Designing a minibinder against a DUF433 domain-containing protein

Target sequence: MKIQVKHPYITVKQGICGGRPVVKGTRIPVWAIIGYYKKLNYPIEEILKQLPELSPAQIYDAFSFYYDHQKEIEEEIELNSDEGHWKKQPLRDEN

Starting binder: PSLREMRRLFRAYLRVGIEYVEEGRFNEYKIDLLMIELDRYIPEDVADEISAFLYANVNDPKAVKAYLESLLKSERIREKIKEKYRMLQ

Nobody measured binding here, so every structure and outcome below is a computed prediction.

1. L9→R with A12→D probably makes no difference to binding. Both sit in the binder's first helix. L9 only grazes target L91, and arginine finds no lasting partner. D12 reaches target P90 but also brings its negative charge near target E94, so a small gain and a small penalty may cancel. The starting design remains the baseline.

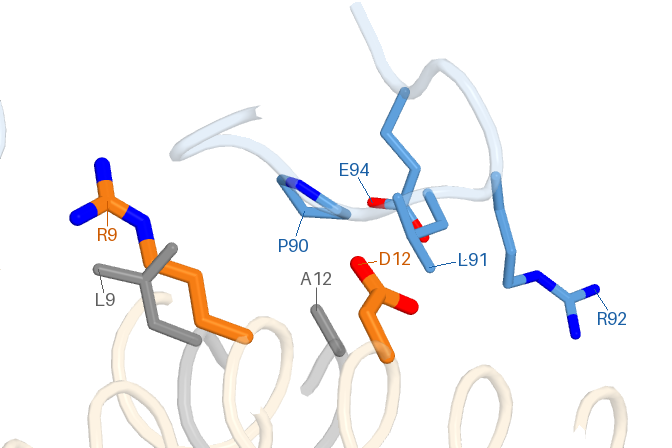
A12→D and L9→R near target P90, L91, R92 and E94, with old side chains in gray, new ones in orange and target residues in blue. Here and below, any dashes link polar atoms that lie close in one sampled model; the text counts only contacts that most of the models share.

2. With R8→F and A47→G in place, predicted binding stays level. In helix 1, R8 hydrogen-bonds to the backbone of target R92 and rests against target D93. Phenylalanine cannot make that bond and leans on R92 instead. Position 47, in helix 3, hardly reaches target R27 either way, although binder S51 now meets it. Neither mutation is kept.

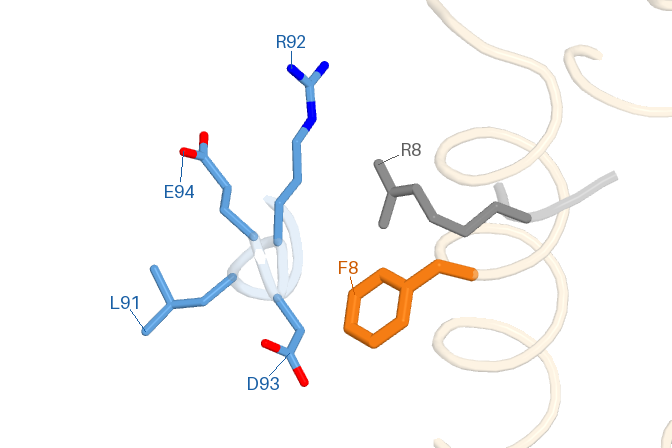
R8→F beside target L91, R92, D93 and E94.

3. Here's the takeaway for L9→E plus D32→Y: predicted binding deteriorates sharply. The candidate has no reliable placement on the target, so only the old contacts can guide us. L9 contributes little, but D32, in helix 2, nestles among target C17, P29 and W31, hydrogen-bonds to W31 and forms a salt bridge with target R20. A bulky, neutral ring suits that site poorly, making D32→Y the likelier cause.

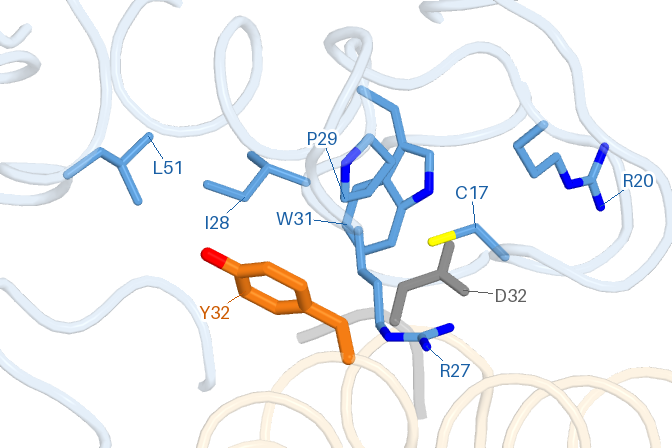
D32→Y among target C17, R20, P29 and W31.

4. Binding verdict, Y13→F and K30→Y in the binder: steady, by prediction. Position 13 in helix 1 has no lasting target contact with either ring. In helix 2, K30 makes a salt bridge to target D82 and a hydrogen bond to target H85. Tyrosine gives up both but still lies against H85, suggesting that those polar links are dispensable. The baseline stays.

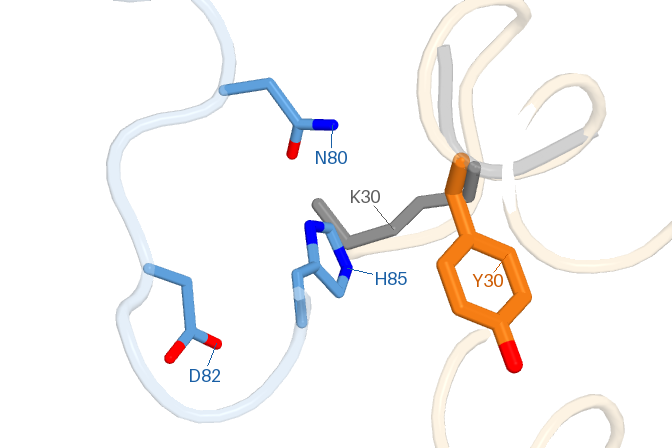
K30→Y next to target N80, D82 and H85.

5. The binder is altered by E28→F and Y29→K. Its predicted grip is thereby greatly loosened, and no trustworthy pose emerges. In the baseline, these helix 2 residues work side by side: E28 holds target R20 through a salt bridge and a backbone hydrogen bond, while Y29 spreads across target R20, W31, E76, L79 and N80. Lysine is probably a poor stand-in for that broad ring, though the two mutations cannot be separated here.

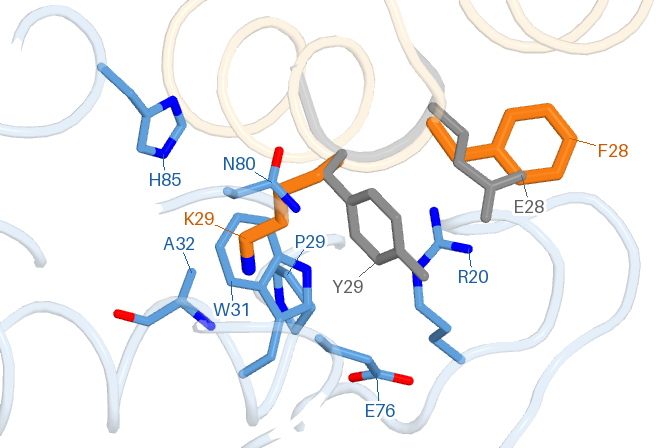
Y29→K and E28→F laid onto the earlier design's pose, near target R20, W31, E76 and N80.

6. When A47→S and D48→E are modeled, the complex is about as stable as before. Serine, like alanine, only brushes target R27, and the longer E48 loses the salt bridge D48 makes to it. The binder shifts, its I36 leaves target P29, and its E44 pairs with R27 instead. Acids in helix 3 seem able to cover for one another. The pair is dropped.

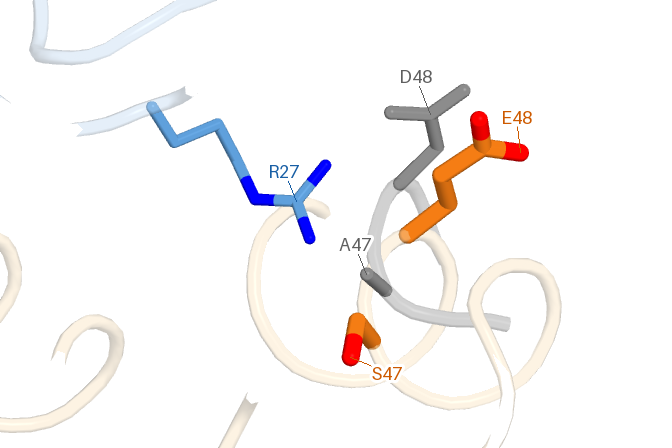
D48→E and A47→S around target R27.

7. L9→W with Y13→E probably leaves binding unchanged. Tryptophan loses leucine's faint touch on target L91, and position 13 stays unengaged. A large ring and a new charge presumably go unnoticed because this part of helix 1 has so little hold on the target. Neither is carried forward.

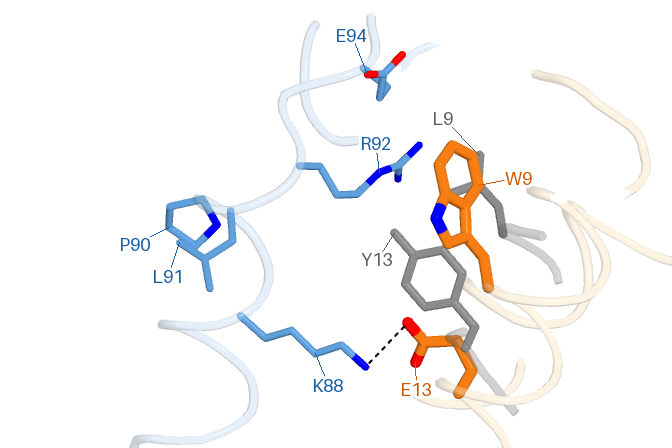
L9→W and Y13→E near target K88, P90, L91, R92 and E94.

8. With D39→N and D48→S in place, binding is expected to stay level. Both aspartates, in helices 2 and 3 respectively, form salt bridges with target R27. Their neutral replacements remain in touch, N39 by packing and S48 through a hydrogen bond. Binder E44 again supplies a salt bridge, which may explain why losing two acids costs so little. The baseline holds.

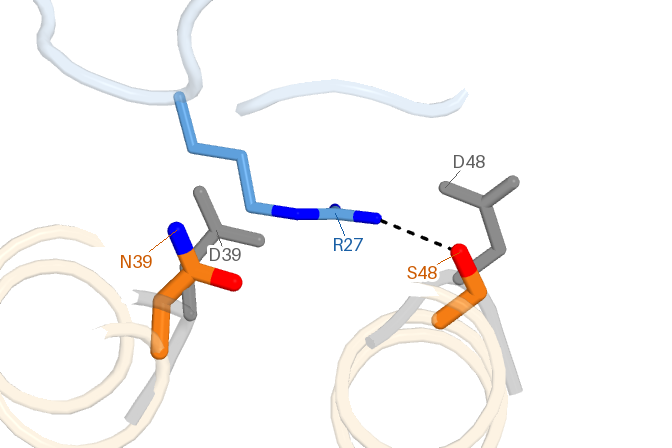
D39→N and D48→S around target R27.

9. The takeaway for E28→I plus D32→E is that predicted binding deteriorates. The model cannot place this candidate with any certainty. Isoleucine removes one acid from target R20, while glutamate keeps the other's charge but extends it by a carbon. That could spoil the fit against target C17 and W31, although either mutation may contribute.

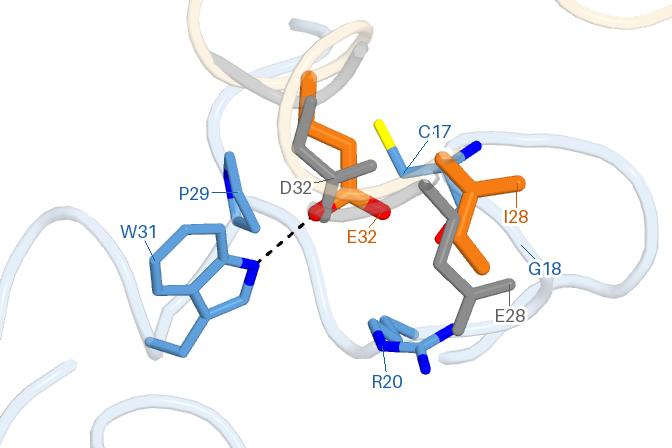
D32→E and E28→I beside target C17, G18, R20, P29 and W31.

10. Predicted binding verdict, Y20→N and L33→F in the binder: worsened. In helix 1, asparagine loses tyrosine's light contact with target H85. In helix 2, L33 lies against target W31 and H85, and phenylalanine extends that to target A32, Y36 and W86. The added contacts do not explain the decline. The larger ring might crowd the site, or the binder might miss its ring at position 20.

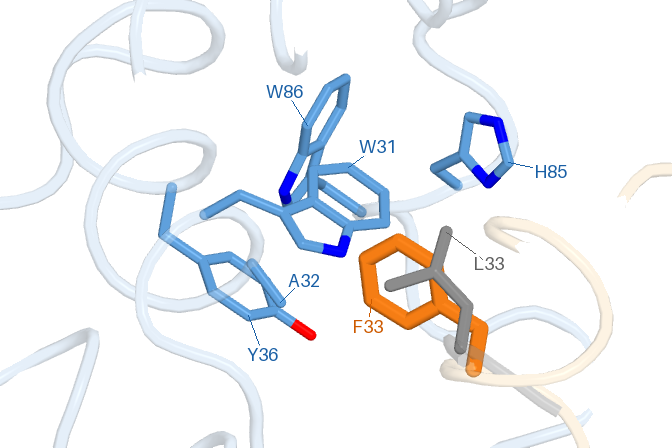
L33→F among target W31, A32, Y36, H85 and W86.

11. The binder takes R25→N and D32→L. Its computed grip is thereby much loosened, with no dependable pose. Asparagine cannot reproduce the salt bridge from loop residue R25 to target D82. Leucine is close to aspartate in shape but can neither pair with target R20 nor hydrogen-bond to target W31. Replacing D32 has again accompanied a loss, though always alongside another mutation.

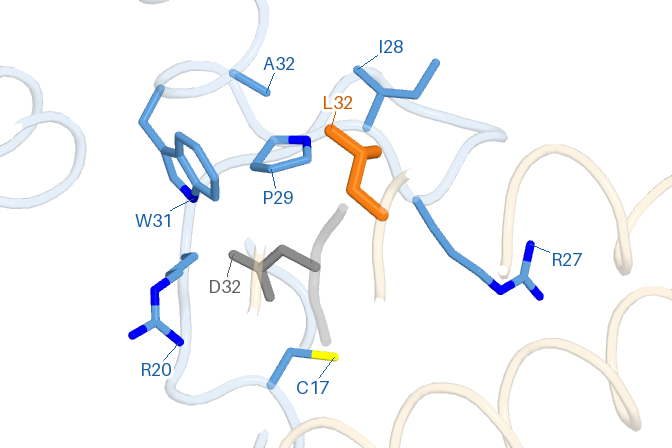
D32→L among target C17, R20, P29 and W31.

12. When E5→Q and E44→A are modeled, the complex is essentially unaffected. Position 5 in helix 1 makes no lasting contact before or after, and position 44 in helix 3 merely skims target R27. With binder D39 and D48 available to that arginine, E44 looks like a spare. Both mutations are set aside.

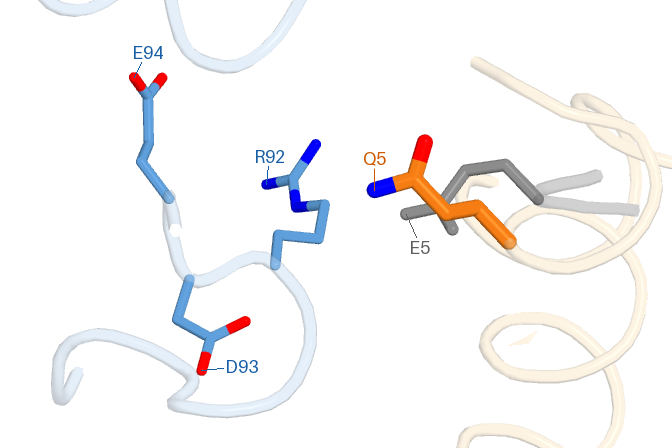
E5→Q near target R92, D93 and E94.

13. R8→E with Y13→S probably has no real effect on binding. Reversing the charge at position 8 removes its contacts with target R92 and D93, while S13 just grazes target P90. Since those losses hardly register, the link between helix 1 and the target's tail appears to carry little weight. The baseline is unchanged.

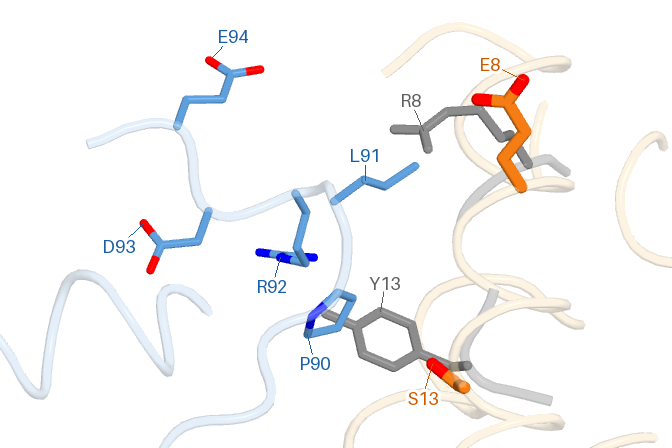
R8→E and Y13→S alongside target P90, L91, R92, D93 and E94.

14. With Y29→F and E37→D in place, modeled binding stays level. Phenylalanine covers the same target residues as tyrosine, R20, W31, E76, L79 and N80, so the ring seems to matter more than the hydroxyl. Farther along helix 2, position 37 swaps a glancing contact with target Y36 for one with target Q89. Binder R25 settles against target D82, but the candidate is not adopted.

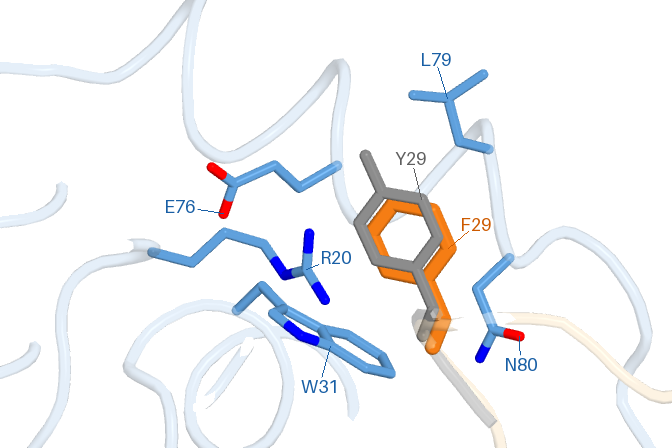
Y29→F against target R20, W31, E76, L79 and N80.

15. Here's the takeaway for Y20→F plus K30→Y: predicted binding improves. Where Y20 only brushes target H85, F20 rests on both G84 and H85, and Y30 also lies against that histidine. Binder R25 gains a backbone hydrogen bond to H85, and binder L33 reaches target W86. K30→Y brings no gain in candidate 4, so shedding the hydroxyl at position 20 may be what allows a closer fit, alone or together with Y30. Both mutations enter the baseline.

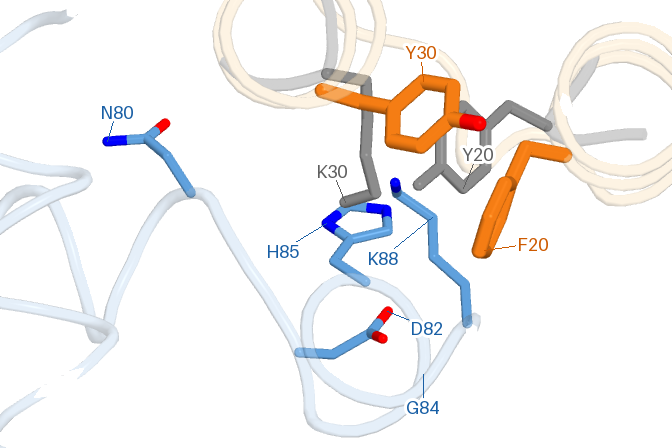
K30→Y and Y20→F around target D82, G84 and H85.

16. Computed binding verdict, R8→M and E28→D in the binder: steady. R8 is only loosely near target R92 and D93 in this baseline, and methionine contacts target E94 instead. The shorter D28 stops packing against target R20 but preserves the salt bridge and backbone hydrogen bond, while binder L33 adds target A32. These look like minor exchanges, and neither mutation is retained.

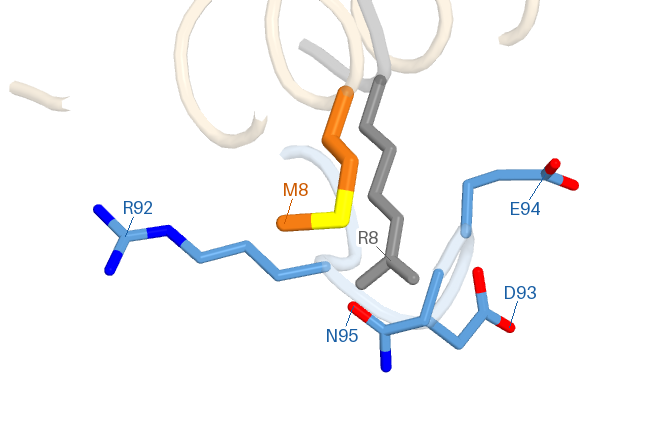
R8→M near target R92, D93, E94 and N95.

17. The binder is altered by N27→D and S51→E, and its predicted grip tightens. Loop residue 27 gives up a hydrogen bond to the backbone of target N80 and now only skims target H85. In helix 3, S51 scarcely reaches target R27, whereas the longer, charged E51 forms a salt bridge with it, rests on target I16 and hydrogen-bonds to the backbone of target C17. Binder M35, E44 and A47 also close in on R27, though E28 and D32 lose packing on target R20 and P29 respectively. E51 is the plausible driver, but is not tested alone. Both mutations are kept.

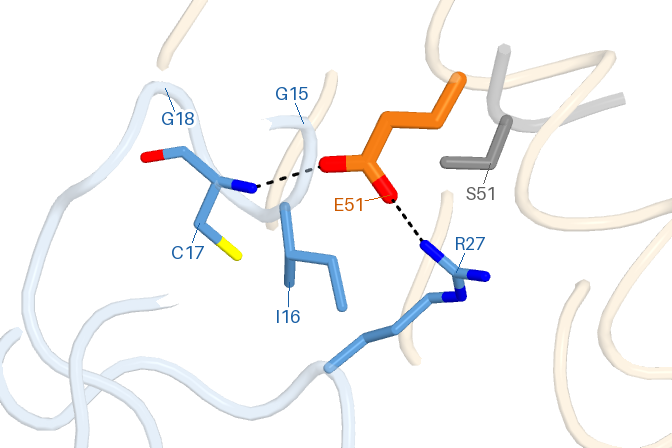
S51→E beside target G15, I16, C17, G18 and R27.

18. When E28→Q and K80→R are modeled, the complex is stabilized. Yet glutamine gives up the salt bridge to target R20, and position 80, in helix 5, has no lasting target contact either way. Binder Y29 also loses its packing on R20, and binder Y55 its hydrogen bond to the backbone of target G18. The contacts do not account for the gain, but they suggest an acid at position 28 is optional. This becomes the baseline.

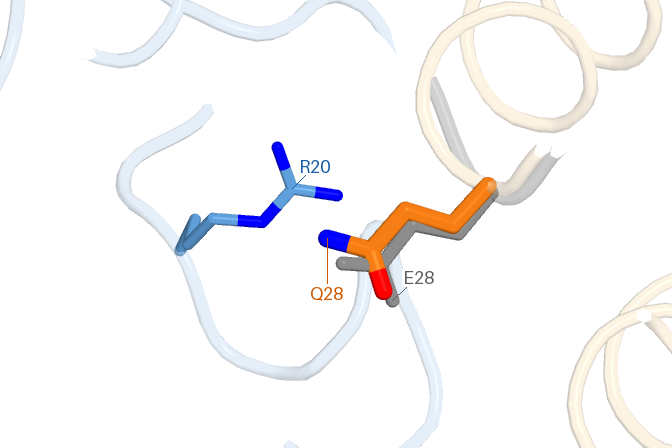
E28→Q next to target R20.

19. A12→M with R40→W probably impairs binding severely. In helix 2, R40 forms a salt bridge with target E53 and hydrogen-bonds to the backbone of target Q50, despite the like charge of target K88 nearby. Tryptophan packs against target P52, E53 and R92 but makes neither polar link. In helix 1, M12 touches target Q89 where alanine touches L91, and binder R8 leaves target D93. Losing R40's links is the likelier cause, though methionine may share the blame.

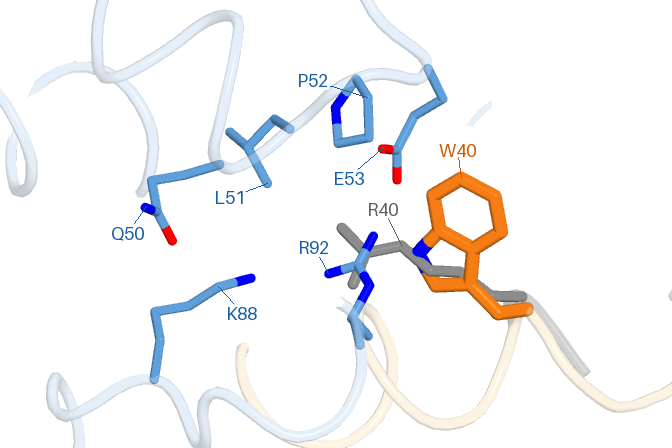
R40→W among target Q50, P52, E53, K88 and R92.

The best design is candidate 18, carrying Y20→F, N27→D, E28→Q, K30→Y, S51→E and K80→R. It has a confidently modeled interface and is predicted to bind far better than the starting design.

Final binder: PSLREMRRLFRAYLRVGIEFVEEGRFDQYYIDLLMIELDRYIPEDVADEIEAFLYANVNDPKAVKAYLESLLKSERIRERIKEKYRMLQ

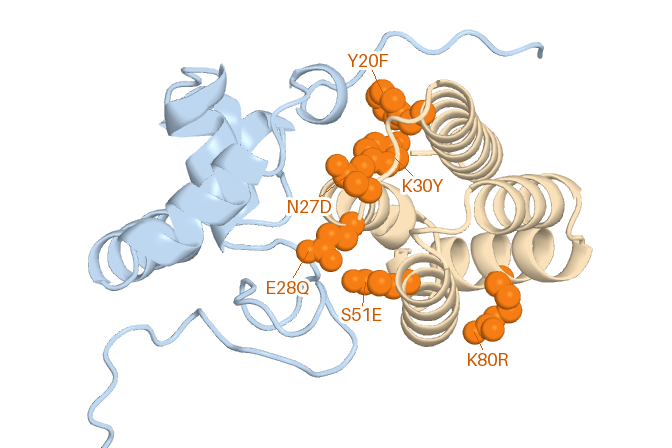
The final complex, with the target in pale blue, the binder in pale orange and side chains that differ from the start as orange spheres.

So what does this target want? Bearing in mind that every mutation comes paired with another, the predictions favor a core built on binder helix 2: a short acid at 32 for target R20 and W31, an aromatic ring at 29 over target W31 and L79, and arginine at 40 for target E53 and the Q50 backbone. Binder L33 and I36 supply hydrophobic packing, on target W31 and on target I28 and P29 respectively.

On one flank, they favor phenylalanine at 20 and tyrosine at 30 around target H85, with binder R25 paired to target D82. On the other, they favor acids around target R27, especially a glutamate at 51 that also reaches the backbone of target C17. The acids at 39, 44 and 48 appear able to substitute for each other. Position 28 accepts glutamate, aspartate or glutamine, while positions 5, 8 and 13 offer little leverage.

The predictions argue against replacing D32, even with glutamate, and against lysine at 29, hydrophobic residues at 28, tryptophan at 40, and asparagine at 20 combined with phenylalanine at 33. Extra bulk that touches more of the target is no guarantee of better predicted binding.